User: A binder for this site on Protein HRI1, from Microbotryomycetes, faces strands and loops where greasy side chains lie among charged ones. How can it cover the first kind without leaving the second buried and unpaired?

The target sequence is: MQPLVSTRVSLAWPPAAPFEDTDTLVIQGRTGFFLDLRIFISGPRVGEIDWASAGVKTFLPDSTPENPKAVFDANIDSRRPPPNPSSPSPTDPPLPDEGSFTTLPNGDVLETGSMSNPDADGAVQPYEEVWRRFPVEEDVRVLILASEDGKAFIGRVGRWEVALKDATNSTPFLAWRRDQQEDGWAEIYLVGGEEARWQLPHLPDEVAGGVGDRVELGGRSWVIKENS

The starting nanobody is: DVQLQASGGGSVQAGGSLRLSCVASQNLFFGPNSGWYRQVPGSQRERVALISITVTSYAGSVEGRFTISRDNAKNSIYLQMNNLKPEDSAVYYCRAGRFFDYWGQGTQVTVSS

Predicted structure:
């Protein structure tokens, strides 16, 4: 896969008109690992996470270069409740998180599919998302780490960093975003206060090792998912 | 029709203070690069201070001396500049937006020895 950094231009639940109430950043490495952070920037929940997830993107068997089709397998997901030992696990499998992609004339990318609509009590509805890619160099540096339990991810693609940690019964979902400026990294979003900084340490400029190797960072062990 | 209007620049002696203001025609100061930048002729614009929904950040050269703030009711951001130095002399630009960058027209700050 090519590394990419993209933002969402709009979301639509047809036949309703498109809208956008978030600042969304998705970073993706060369092997399909992704981190997706969407922060409300308008409406009653300004500053809260709309949706954050991290995991692996895989192309579907019927995917083509002209019409890519992918499934997103999220290891962590802010919309998935933490396990509750007092309640039985659901017996039905979750719906696949799949999307079809079409390049628009202006170079933006239209994603179509069906997903749960939080504004309609979780009803599964057709959607249209329009994405815009930031320019990234072909040789862009990619570093993606995951905690050993797979419940936290920290990623860098070029000048963008995102870190996410799944909620537990005692800890809310944690997230931060940093963008590189001329004089160093600037913190753009922080969700969860000092706990987020403590549990999701900043990435060093470089790490030694390859996929599957461990890195000590912030007093914890992390597994390299990509270092390229 | 989106517009940013920067103001509050001027001339001051070293050690002095100035307060910059930037008013937007609509609520725009919620994106990731909202804040203040500065430019000396012949150089690129550089970050001075950013303000997001959740955090503020500063260039190292101004940290502790400058303070960025927001007033959402007035669609405005501010930069309080204390203990000004000659190297702070520049045109100061406010910035807003997410994918479409909106820039103010700039306001000149001149700090004399």
């Amino acid at each position: 896969m090519q590394p990419l950094v993209s933002t969402r231009v709009s979301l639509a639940w047809p036949p309703a008109a498109p809208f956008e109430d978030t600042d969304t950043l998705v970073i993706q490495g060369r092997t399909g690992f992704f981190l997706d952070l969407r922060i409300f920037i308008s409406g009653p929940r300004v500053g809260e996470i709309d949706w954050a997830s991290a995991g692996v993107k895989t192309f579907l068997p019927d995917s083509t270069p002209e019409n890519p089709k992918a499934v997103f397998d999220a290891n962590i997901d802010s919309r998935r409740p933490p396990p509750n030992p007092s309640s039985p696990s659901p017996t039905d499998p979750p719906l696949p998180d799949e999307g079809s992609f079409t390049t628009l004339p202006n170079g933006d990318v239209l994603e179509t599919g069906s997903m749960s609509n939080p504004d309609a009590d979780g009803a599964v509805q057709p959607y249209e998302e329009v994405w815009r890619r930031f320019p990234v160099e072909e040789d862009v540096r990619v570093l993606i780490l995951a905690s050993e339990d797979g419940k936290a991810f920290i990623g860098r693609v070029g000048r963008w960093e995102v870190a996410l940690k799944d909620a537990t019964n005692s800890t809310p979902f944690l997230a931060w975003r940093r963008d590189q400026q001329e004089d160093g990294w600037a913190e753009i979003y922080l969700v969860g206060g000092e706990e987020a900084r403590w549990q999701l340490p900043h990435l060093p400029d470089e790490v030694a090792g390859g996929v599957g190797d461990r890195v000590e960072l912030g007093g914890r062990s992390w597994v390299i998912k990509e270092n390229s | 029709d989106v517009q940013l209007q920067a103001s509050g620049g001027g001339s001051v002696q070293a050690g002095g203070s100035l307060r910059l203001s930037c008013v937007a025609s609509q609520n725009l100061f919620f994106g990731p690069n909202s804040g203040w930048y500065r430019q000396v002729p012949g150089s690129q614009r550089e970050r001075v201070a950013l303000i997001s929904i959740t955090v503020t950040s500063y260039a190292g050269s101004v940290e502790g001396r400058f303070t960025i703030s927001r007033d959402n009711a007035k669609n405005s951001i501010y930069l309080q500049m204390n203990n000004l130095k000659p190297e702070d002399s520049a045109v100061y630009y406010c910035r807003a937006g997410r994918f479409f960058d909106y820039w103010g027209q700039g306001t000149q700050v001149t700090v004399s020895s």

Expert: We can compare each candidate with the best design so far, beginning with a nanobody that has no reliable bound position. All structures and binding effects here are computed, not measured. Numbering runs sequentially along each chain rather than following an antibody scheme, and every mutation is in the binder.

User: What does N33Q do in CDR1?

Expert: N33 has no dependable contacts to begin with. Predicted binding is weaker with glutamine, and the longer amide leaves the binder's placement uncertain.

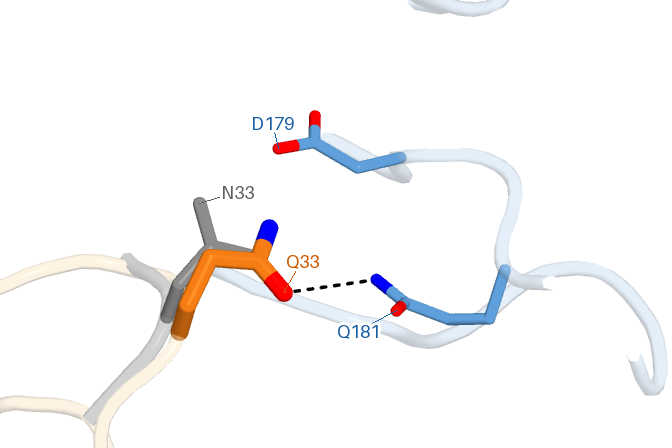
N33Q is shown with target D179 and Q181, the old side chain in gray, the new one in orange and target residues in blue. The close-ups each come from a single predicted structure, whose polar contacts are dashed; the text goes by what most predictions agree on, which may be fewer bonds.

User: What about R98Y/F99Y in CDR3?

Expert: Neither original residue has an assignable partner, and the pair weakens predicted binding. It removes a positive charge and adds phenolic hydroxyls, but their effects cannot be separated.

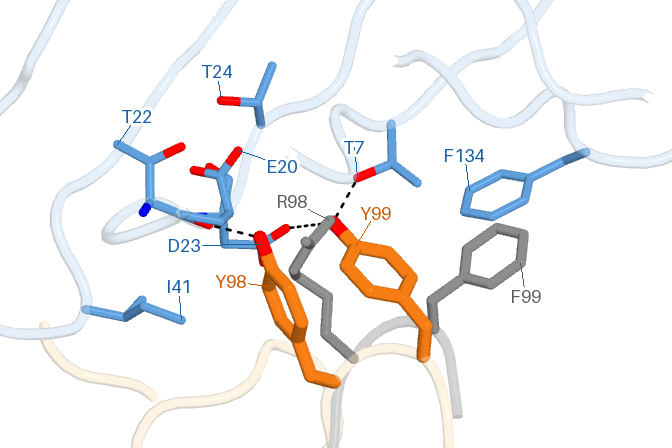
R98Y/F99Y is shown with target T7, D23 and I41.

User: And P32A/T54A?

Expert: These sit in CDR1 and CDR2, with contacts unresolved. The candidate is predicted to bind more weakly, and no trustworthy pose explains why.

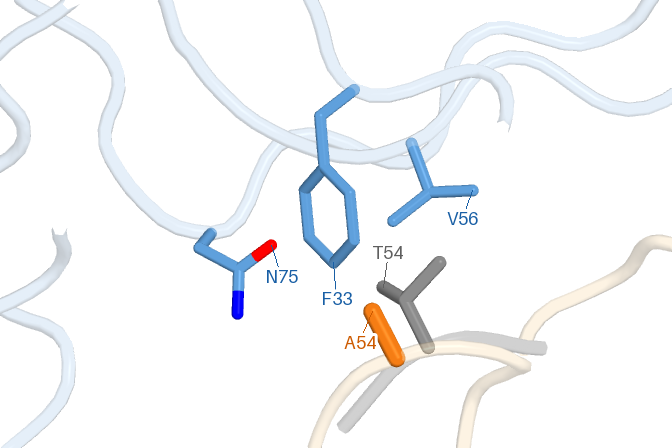
T54A is shown with target F33, V56 and N75, the old binder overlaid on the new pose.

User: What if P32A comes alone?

Expert: With P32's partners still unknown, predicted binding is about unchanged, and the mutation is not kept. That suggests the previous loss involves T54A, alone or in combination.

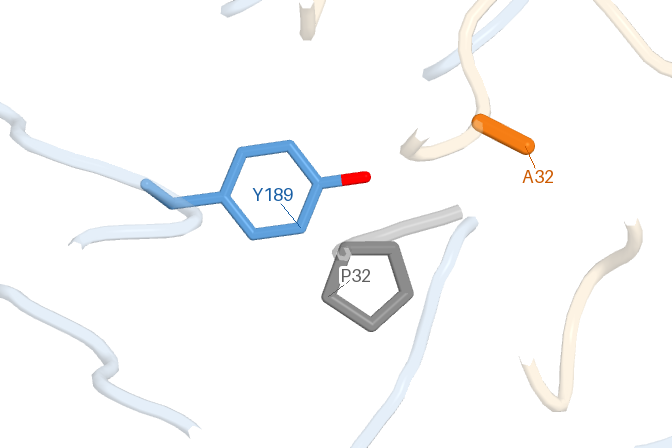
P32A is shown with target Y189, the old binder overlaid on the new pose.

User: How does R98S fare?

Expert: R98 cannot be placed against the target with confidence. Serine gives weaker predicted binding, with docking still unsettled. Arginine's charge or reach may matter.

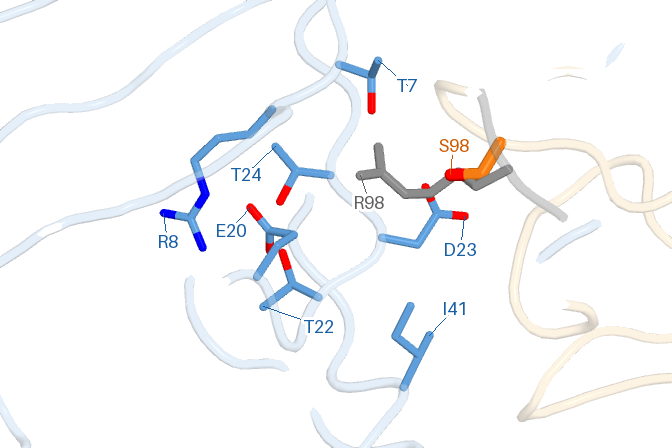
R98S is shown with target T7, R8 and D23.

User: And S52Y in CDR2?

Expert: S52 has no established partner, and predicted binding weakens with tyrosine. The ring might be too bulky, though there is no reliable structure to confirm it.

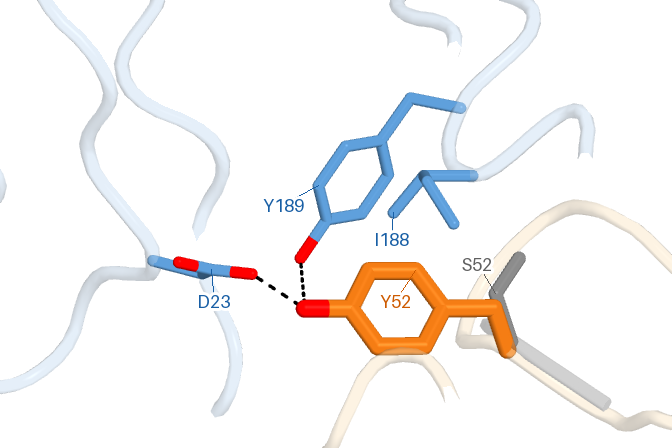
S52Y is shown with target D23, I188 and Y189.

User: What happens with P32N/S57K?

Expert: Contacts are undefined for both the CDR1 proline and the CDR2 serine. Weaker binding is predicted. The candidate frees the backbone and adds a positive charge, but its uncertain placement leaves the cause open.

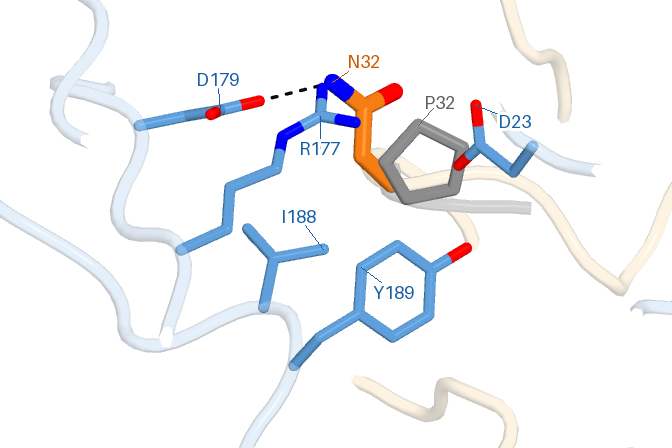
P32N is shown with target D23, D179 and Y189.

User: And S57R by itself?

Expert: Replacing the same unplaced serine makes predicted binding weaker. Both candidates with a long, positive side chain here lose ground, hinting that it suits the position poorly.

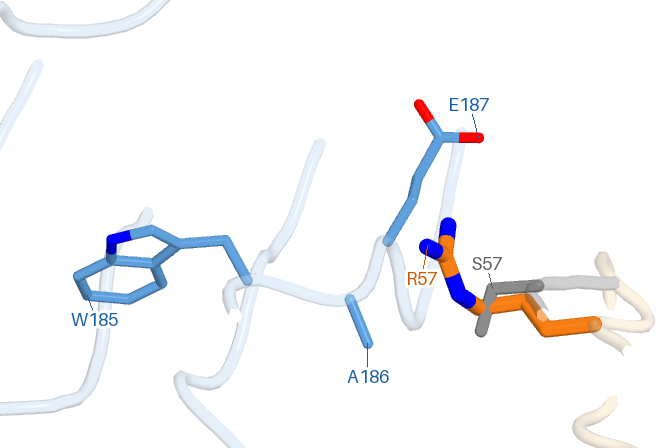
S57R is shown with target W185, A186 and E187.

User: What does N33Y do?

Expert: N33 again starts without clear partners. Predicted binding is far stronger, and this becomes the best design so far. The binder now takes a well-defined position, with Y33 hydrogen-bonding to target D179 and resting against D179 and I188. Tyrosine probably fits because its ring covers a hydrophobic side chain while its hydroxyl satisfies a carboxylate. Asparagine and glutamine can donate hydrogen bonds but lack that ring.

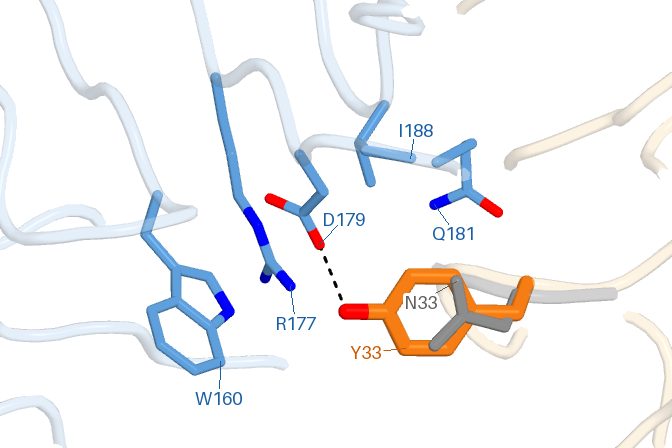
N33Y is shown with target W160, D179 and I188.

User: With Y33 in place, what about R98I?

Expert: R98 now lies against target D23, forming a salt bridge, and hydrogen-bonds to target T7 and the backbone of R8. Isoleucine makes predicted binding far weaker. It only grazes target D23 and I41, and binder V55 loses contact with target Y189. A new hydrogen bond from binder Y33 to target W160 does not compensate. The likely cost is arginine's polar network, which a hydrocarbon cannot reproduce.

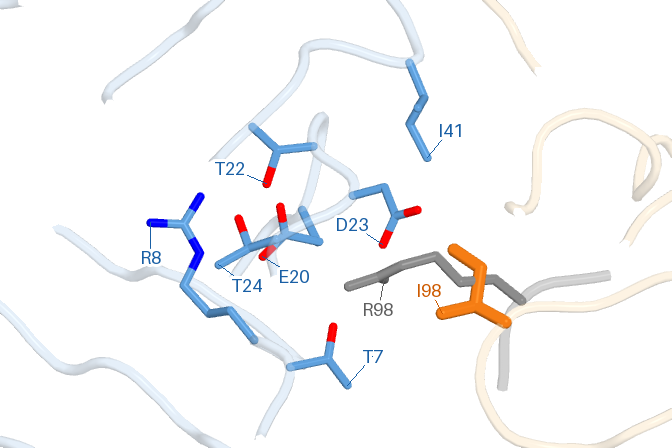
R98I is shown with target T7, R8, D23 and I41.

User: And I53V in CDR2?

Expert: I53 leans on target I41 and V46. Valine strengthens predicted binding and is carried forward. It keeps both contacts and adds target G47 and Y189, so a side chain shorter by one carbon may let the loop settle closer while staying hydrophobic.

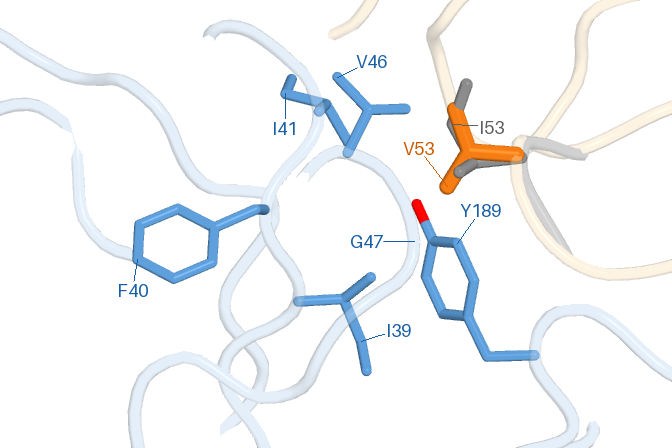
I53V is shown with target I41, V46, G47 and Y189.

User: How about F99I/F100D in CDR3?

Expert: F99 sits against target R8 and V9, while F100 has no persistent target contact. Predicted binding is stronger, so both mutations join the best design so far. I99 retains target V9, D100 finds no lasting partner, and binder V55 loses its contact with target Y189. These contacts do not explain the gain, and neither mutation can be credited alone.

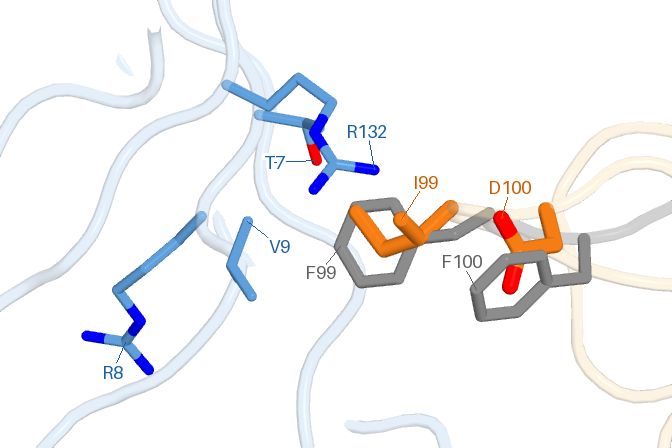
F99I/F100D is shown with target R8, V9 and R132.

User: What does P32F/Y33V do?

Expert: P32 rests on target D23, and Y33 engages target D179 and I188. This candidate has weaker predicted binding. F32 reaches target I41, but V33 merely brushes target D23, I188 and Y189, and binder R98 loses its salt bridge. Losing that bridge and the tyrosine's hydrogen bond plausibly outweighs the new contact, though each mutation's share is unknown.

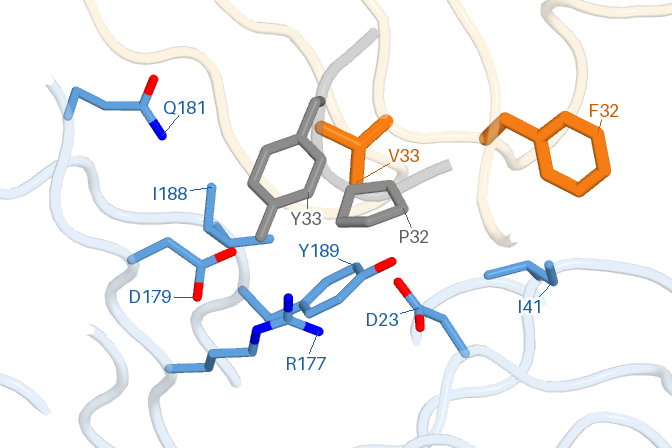
P32F/Y33V is shown with target D23, I41, D179 and I188.

User: And L50M in CDR2?

Expert: L50 only skims target A186 and I188. Predicted binding stays about level, so leucine remains. Methionine meets target Q181, apparently adding little.

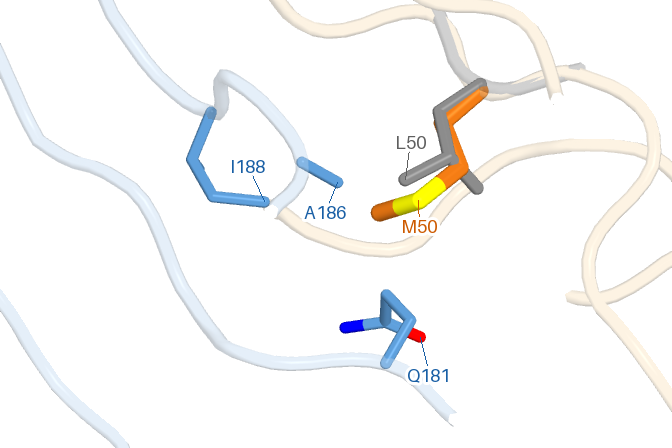
L50M is shown with target Q181, A186 and I188.

User: What about V55W in the same loop?

Expert: V55 nestles against target E187, I188 and L190. Far weaker binding is predicted with tryptophan. It keeps only E187, and binder T54 loses its contact with target Y189. The large ring probably stops CDR2 from lying close along this strand.

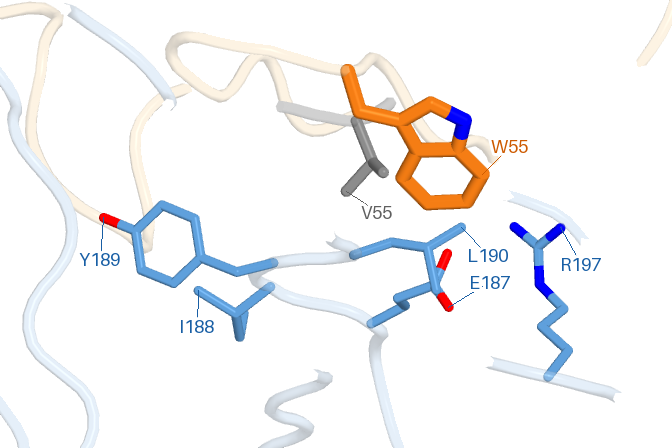
V55W is shown with target E187, I188, Y189 and L190.

User: How does S57Y fare?

Expert: S57 makes glancing contact with target A186 and E187. Predicted binding comes out weaker. Y57 holds no stable contact, although binder R47 gains hydrogen bonds to target D183 and W185, and binder I99 reaches target T7. Those gains leave the loss unexplained, but it fits the earlier results with large residues here.

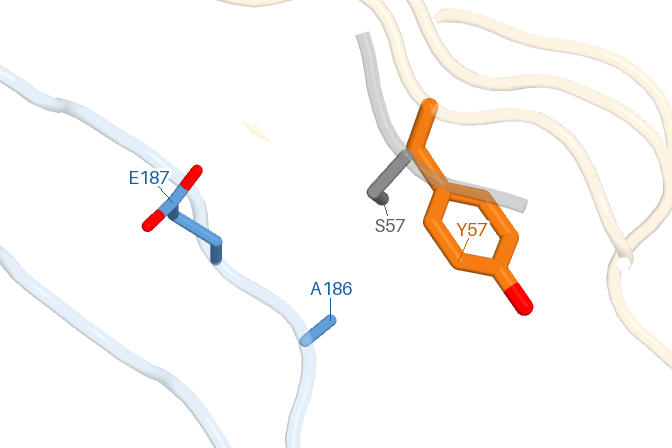
S57Y is shown with target A186 and E187.

User: And F30Y in CDR1?

Expert: F30 lies against target I41. There is essentially no change in predicted binding, and phenylalanine stays. Tyrosine makes the same contact, suggesting that the added hydroxyl contributes little.

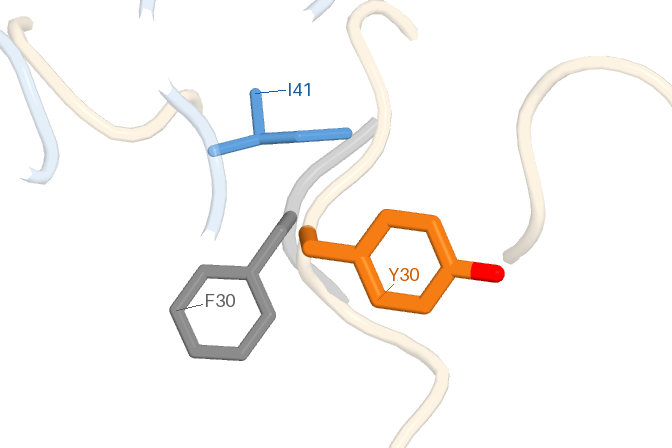
F30Y is shown with target I41.

User: Which design is best overall?

Expert: The one carrying N33Y/I53V/F99I/F100D. Its predicted binding is far stronger than the starting nanobody's, and its interface is modelled with confidence.

Its sequence is: DVQLQASGGGSVQAGGSLRLSCVASQNLFFGPYSGWYRQVPGSQRERVALISVTVTSYAGSVEGRFTISRDNAKNSIYLQMNNLKPEDSAVYYCRAGRIDDYWGQGTQVTVSS

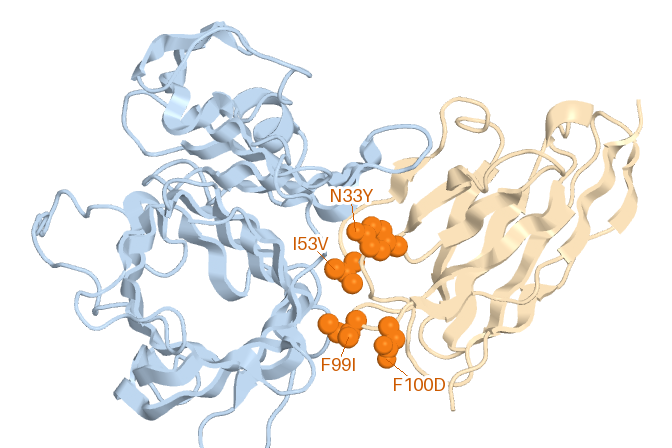
The whole final complex shows the target in pale blue and the binder in pale orange, with side chains that differ from the start as orange spheres.

User: So what does this target want from a binder?

Expert: The predictions favor matched polar groups beside compact hydrophobic contacts. At binder position 33 they favor tyrosine, which pairs with target D179 while covering I188. At 98 they favor arginine, which links target D23, T7 and the R8 backbone.

In CDR2 they favor small side chains. Binder S52 and T54 hydrogen-bond to the target backbone at I188 and L190, respectively. Binder V53 fits among target I41, V46, G47 and Y189, and binder V55 follows the strand from target E187 to L190.

Around that core, binder F30 covers target I41, where tyrosine does about as well, and binder P32 meets target D23. The binder's framework R47 forms a salt bridge with target D183, though no mutation probes its value. Binder I99, touching target V9, is supported only together with D100.

The predictions argue against large side chains at binder positions 52, 55 and 57, against replacing R98, and against giving up the ring and hydroxyl of Y33.